A protein surface that mixes greasy and charged side chains poses a double problem: a binder must cover the hydrocarbon without stranding the polar groups beside it, which give up water only at a cost. The helical surface of a DinB superfamily protein from Bacteroidota posed this problem for a minibinder of 69 residues.

The target sequence was: MTSSELIVNEFKRRVFVESYSRIFKCLSMISDEELWFTPNKNTPSIGSLVLHLCGNGKQWIVCGIGSAADHRDRDREFEKHLNIKKSELVFVMENLKVQITEVLHSIKDEDLHQSKQIQGMDENVFSVLVHVLEHFSYHTGQITTLTKIITNKQTGYYQDIGL

The starting binder was: RLDDFARRLAEAFEAFKNSGGSPDPKEALEEEIVELLVEYRADDDVDLEEFKELLKMIKEALQALRSNN

Co-folded model of the target and the binder:
Amino acid sequence: MTSSELIVNEFKRRVFVESYSRIFKCLSMISDEELWFTPNKNTPSIGSLVLHLCGNGKQWIVCGIGSAADHRDRDREFEKHLNIKKSELVFVMENLKVQITEVLHSIKDEDLHQSKQIQGMDENVFSVLVHVLEHFSYHTGQITTLTKIITNKQTGYYQDIGL
Amino acid sequence: RLDDFARRLAEAFEAFKNSGGSPDPKEALEEEIVELLVEYRADDDVDLEEFKELLKMIKEALQALRSNN
Repeated sequence: MTSSELIVNEFKRRVFVESYSRIFKCLSMISDEELWFTPNKNTPSIGSLVLHLCGNGKQWIVCGIGSAADHRDRDREFEKHLNIKKSELVFVMENLKVQITEVLHSIKDEDLHQSKQIQGMDENVFSVLVHVLEHFSYHTGQITTLTKIITNKQTGYYQDIGL
Repeated sequence: RLDDFARRLAEAFEAFKNSGGSPDPKEALEEEIVELLVEYRADDDVDLEEFKELLKMIKEALQALRSNN
């Protein structure tokens, strides 16, 4: 297995299997109105965190590696979007998965060290993948905490394997 | 399978359209969209092109839901 195959497979496992499953579980536990709940002015809602994850993933991978035009408006990710429902957020996430998967299919070993400029930062293809992976995990933890605050229920991520 | 998911979506979408956007069929369509996306996502045997076709059908249903607001 090549280095590019290893990092691409790990990215898919951590983001599209683990983080996606956890986020979708949290979305199933809350109402459309609760998407936009904030415990205080300085804490983003679950809805905003999902939009933020998708905006980051699109900008860093689809635009940064894949050369799509970057039209991200980061500030709007943190506004209240009371007209946006869970069905729309799930669709945005699945559409992002398709777009990222198409980019991941094109990555070869020689591409991993290729320099990229993203959000004014010096990156390479390898560090972009690690960043988006880490970023999903970080905010999935926040979404999990907010879900427990809203519902006062366990999310049960490890129930199927007895942990 | 894509065929089963397409049939379930089409049935919920037709009920919504035939109701003229009544609240119960509208909510049922919204719930079916989420269920299909979650169920279909868990099936690693489905190829990328089939999944893109499902997403197109779901996008049409979402557009109809927004137009009924």

All structures and binding outcomes here were predicted by computer, and none was measured. Each mutant was made from the best design so far, called the template, and compared with it. The first template was the starting binder, which could not be placed on the target with confidence.

The binder with E30F, F51Y and I58T was predicted to bind less avidly than the template. These mutations exchanged a charge for an aromatic ring on its second helix and added two hydroxyl groups to its third. Neither design had a reliable pose, so no contact could account for the decline.

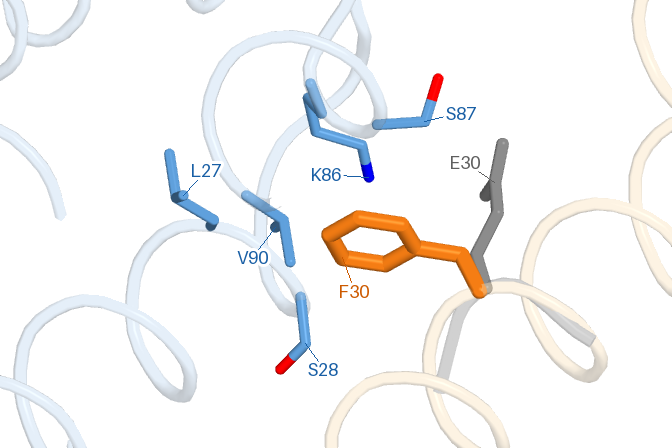
The E30F site with target Leu27, Lys86, Ser87 and Val90, showing, as in every close-up, the old side chain in gray, the new one in orange and target residues in blue. Here and below, any dashes link polar atoms that lie close in one sampled model; only those that persist from model to model count as bonds in the text.

Given E60P, the mutant was expected roughly to equal the template in binding. Proline usually strains a helix, but here it brought no evident penalty. Pro60, in the binder's third helix, made no lasting contact with the target, and the mutation was not kept.

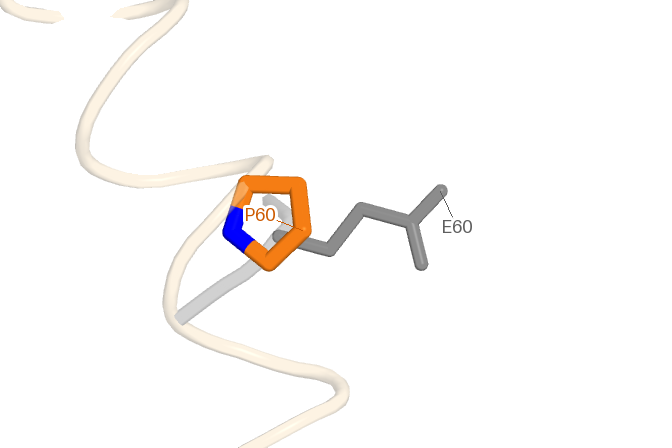
The E60P site, with no target residue near enough to be drawn.

V34W, L37Y and L55K on the binder sent predicted binding down relative to the template. Three aliphatic side chains had given way to two bulky aromatics and a cation. With the binding geometry uncertain both before and after, the cause remained unknown.

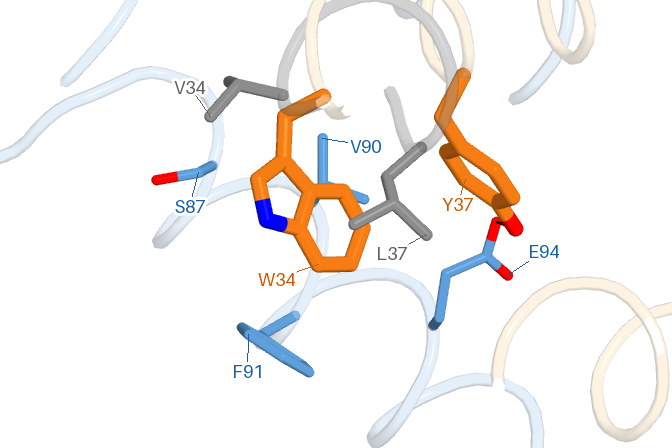
The L37Y and V34W sites with target Ser87, Val90, Phe91 and Glu94.

Set against the template, the mutant with E30K, I33V and V34I was computed to be the weaker binder. It reversed one charge on the second helix and in effect moved a methyl group between neighboring positions. Again there was no dependable pose to interpret, and the starting binder remained the template.

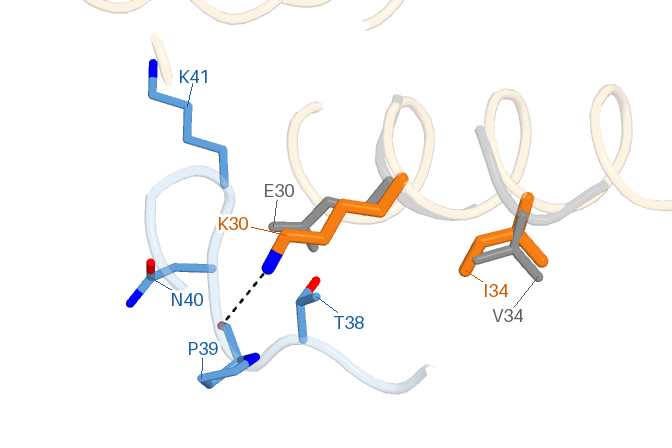
The E30K and V34I sites with target Thr38, Pro39, Asn40 and Lys41.

The R41H mutant showed greatly improved binding in the prediction. The binder now took up a well-defined position, with His41, on its second helix, lying against target Phe16, Tyr20, Phe24, Glu94 and Lys97. The histidine also formed hydrogen bonds to the backbone of Phe16 and to Glu94 and Lys97.

Imidazole is a compact aromatic ring that can both donate and accept hydrogen bonds. It probably suited this partly aromatic, partly charged pocket better than a long, flexible, positively charged arginine could. Because the mutation came alone, the gain belonged to it, and this mutant became the template.

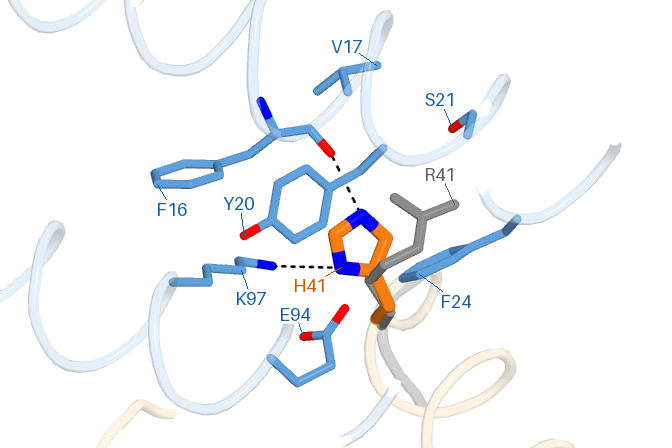
The R41H site with target Phe16, Tyr20, Phe24, Glu94 and Lys97.

The binder with E30Y, L37F and R66Y was predicted to bind far less avidly than the template. In the template, binder Glu30 formed a salt bridge with target Lys85, despite lying near the like charge of target Asp32. Binder Arg66 paired with target Glu88, and binder Leu37 rested on target Val90, Phe91 and Glu94. With aromatic rings at all three positions, the binder could no longer be placed reliably. The loss of two ion pairs, crowding at position 37, or both may have been responsible.

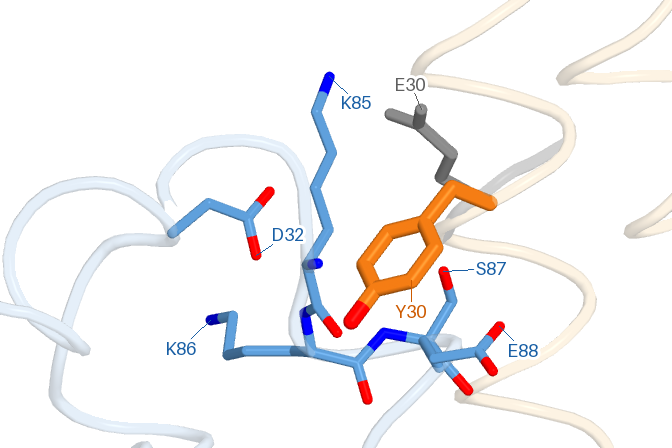
The E30Y site with target Asp32, Lys85, Lys86, Ser87 and Glu88.

Given K52V, the mutant was expected to fall far short of the template in binding. Lys52, on the binder's third helix, had lain across target Val98 and formed a salt bridge with target Glu102. Valine only grazed Val98 and had no charge to offer. An unfavorable approach of binder Glu49 to Glu102 also disappeared, evidently without making up the loss. Lysine seemed to serve twice over here, with its methylene chain covering a hydrophobic residue and its ammonium tip reaching an acid.

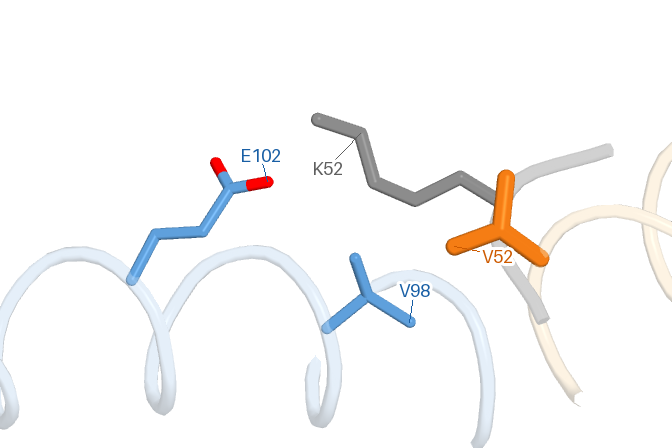
The K52V site with target Val98 and Glu102.

With L37W, H41D and F51T on the binder, modelled binding dropped steeply from that of the template. Asp41 kept none of the histidine's contacts and found no stable partner on the target. Trp37 touched target Phe24 and Val90, but gave up the leucine's contacts with Phe91 and Glu94. Binder Phe51 had met target Glu94 and Val98, whereas threonine reached only Val98. The vacated histidine pocket was the likeliest cause, although the three effects could not be separated.

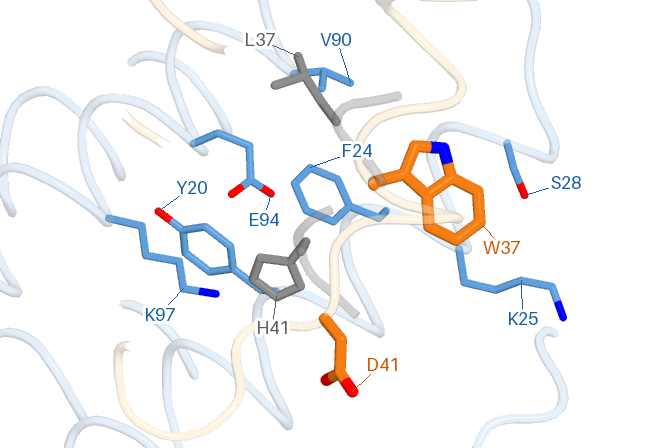
The H41D and L37W sites with target Tyr20, Phe24, Val90, Glu94 and Lys97.

Compared with the template, the mutant with H41Y, K52A and L62R was computed to bind much more weakly. It had no settled pose. Tyrosine was larger than the histidine and carried its polar group elsewhere, and alanine could not pair with target Glu102. Arginine brought a charge to the place where binder Leu62 had nestled against target Ser87, Glu88 and Phe91. Any of these might have hurt, and the result for K52V suggested that losing the lysine could have been enough.

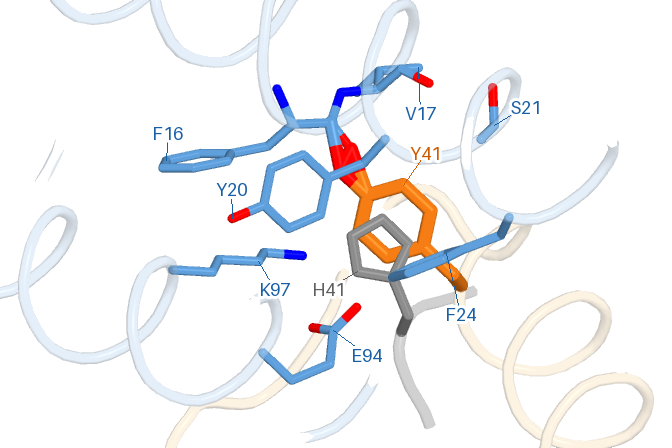
The H41Y site with target Phe16, Tyr20, Phe24, Glu94 and Lys97.

The mutant with H41W, L55M and L62R showed sharply reduced binding in the prediction. It too lacked a trustworthy pose. Besides replacing His41 and Leu62, it put a more flexible methionine in place of binder Leu55, which had sat among target Phe91, Glu94, Asn95 and Val98. Tryptophan may have been too bulky for the histidine pocket, and its ring has no acceptor nitrogen, but its own share of the loss was unknown.

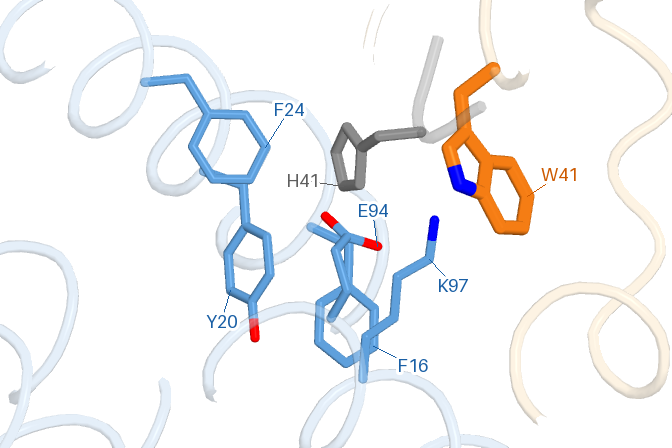
The H41W site with target Phe16, Tyr20, Phe24, Glu94 and Lys97.

The binder with V34T, L37H and L62V was predicted to bind much less avidly than the template. Binder Val34 had leaned on target Lys86 and Ser87, while Leu37 and Leu62 had both touched target Phe91. The mutations made two of these nonpolar side chains polar and shortened the third, and no reliable pose survived. Together they probably weakened the hydrophobic cover over this target helix.

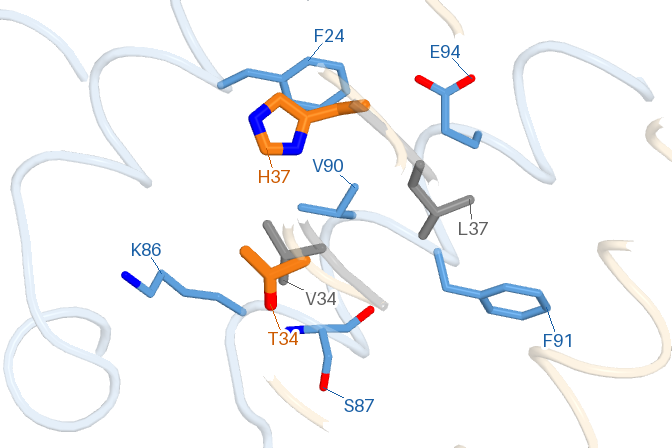
The L37H and V34T sites with target Lys86, Ser87, Val90, Phe91 and Glu94.

Given V38I, the mutant was expected to bind about as well as the template. Valine and isoleucine alike rested against target Phe24, so the extra carbon appeared to find room but no new partner. The R41H binder remained the template.

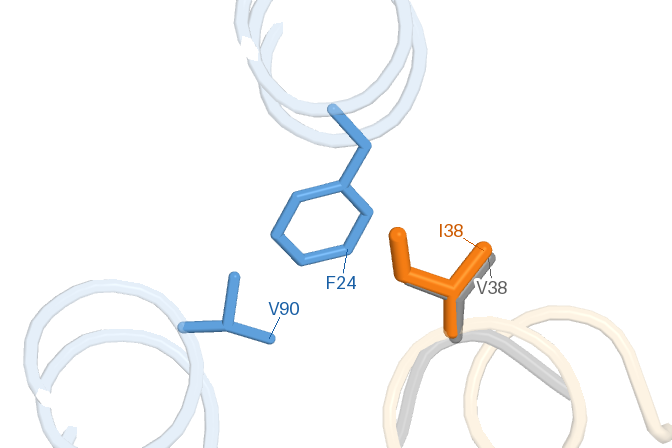
The V38I site with target Phe24 and Val90.

E30W on the binder took predicted binding far below that of the template. The mutation removed the carboxylate that had paired with target Lys85, and the pose became uncertain. Any relief of repulsion from target Asp32 was evidently outweighed. This single mutation showed that position 30 mattered in its own right, though the cause could have been either the missing charge or the bulk of the indole.

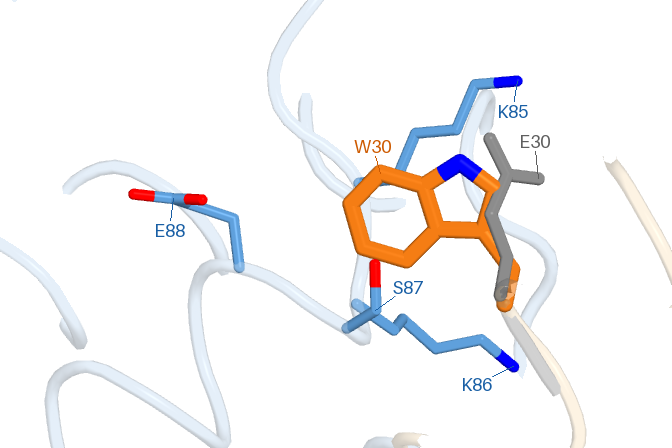
The E30W site with target Lys85, Lys86, Ser87 and Glu88.

Set against the template, the mutant with E27A, F51R and I58V was computed to be the tighter binder. The contacts did not readily explain why. Binder position 27 had no persistent contact with the target before or after, and Val58 touched target Phe91 as isoleucine had. Arg51 gave up the phenylalanine's packing against target Glu94 and Val98 and came near the like charge of target Lys97. The one apparent gain was that binder Lys52 now packed against its salt-bridge partner, Glu102, perhaps through a small shift of the third helix. No single mutation could be credited, and all three passed into the new template.

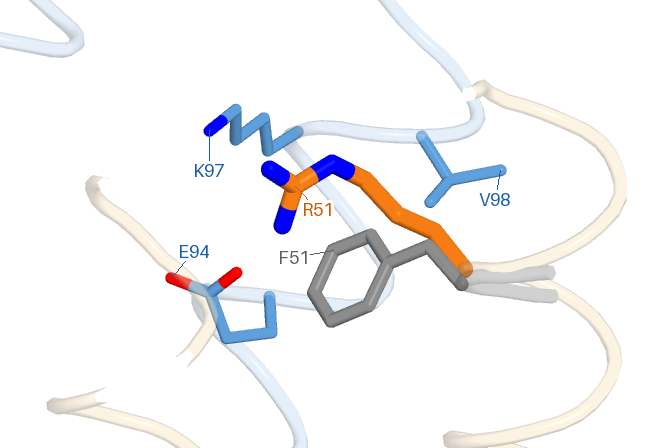
The F51R site with target Glu94, Lys97 and Val98.

The V34I mutant showed essentially unchanged binding in the prediction. Isoleucine kept the valine's contacts with target Lys86 and Ser87, while binder Lys26 drew near the like charge of target Lys85. The position seemed to tolerate a slightly larger aliphatic group without profiting from it, and valine was retained.

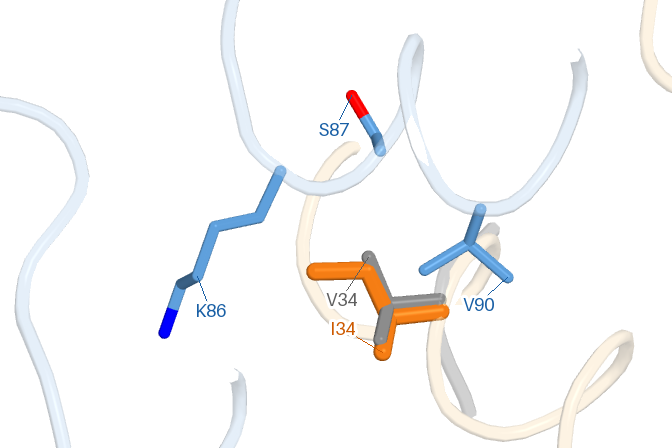
The V34I site with target Lys86, Ser87 and Val90.

The binder with M57A was predicted to bind about as avidly as the template. Neither methionine nor alanine at this position on the third helix engaged the target consistently, which probably explained the indifference. The template was left as it was.

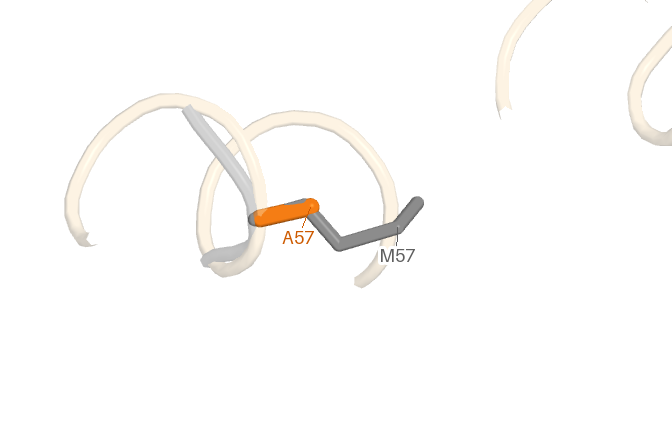
The M57A site, with no target residue near enough to be drawn.

The best design overall carried E27A, R41H, F51R and I58V. It had a confidently modelled interface and was predicted to bind far better than the starting binder.

Its sequence was: RLDDFARRLAEAFEAFKNSGGSPDPKAALEEEIVELLVEYHADDDVDLEERKELLKMVKEALQALRSNN

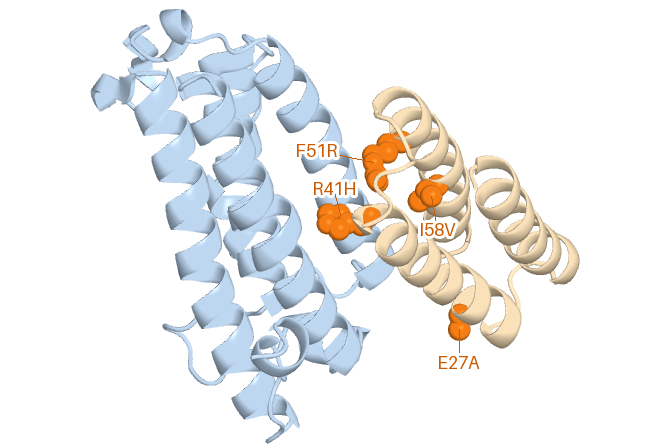
The whole final complex, with the target in pale blue, the binder in pale orange and the side chains changed by E27A, R41H, F51R and I58V as orange spheres.

For this target, the predictions favored above all a histidine at binder position 41, packed against target Phe16, Tyr20 and Phe24 and hydrogen bonded to Glu94, Lys97 and the Phe16 backbone. Arginine there was far poorer, as were the mutants bearing aspartate, tyrosine or tryptophan, although each of those carried other mutations. Beside this anchor, the favored designs laid aliphatic side chains along the target helix from Lys86 to Glu102: Leu37, Leu55 and Leu62 around target Phe91, supported by binder Ile33, Val34, Leu48 and Val58. Valine and isoleucine served about equally at binder positions 34 and 38.

Around this nonpolar center, the predictions favored complementary charges, with binder Lys52 facing target Glu102 and binder Glu30 beside target Lys85. Binder Arg66 also paired with target Glu88, but was never tested alone. Arginine at binder position 51 was supported only as part of a triple mutation, and the changes tried at 57 and 60 mattered little. The predictions counselled against replacing the histidine or trading Lys52 or Glu30 for hydrophobic side chains. Less certainly, since the evidence came from combined mutations, they also argued against putting aromatic, polar or shorter side chains in place of the central leucines.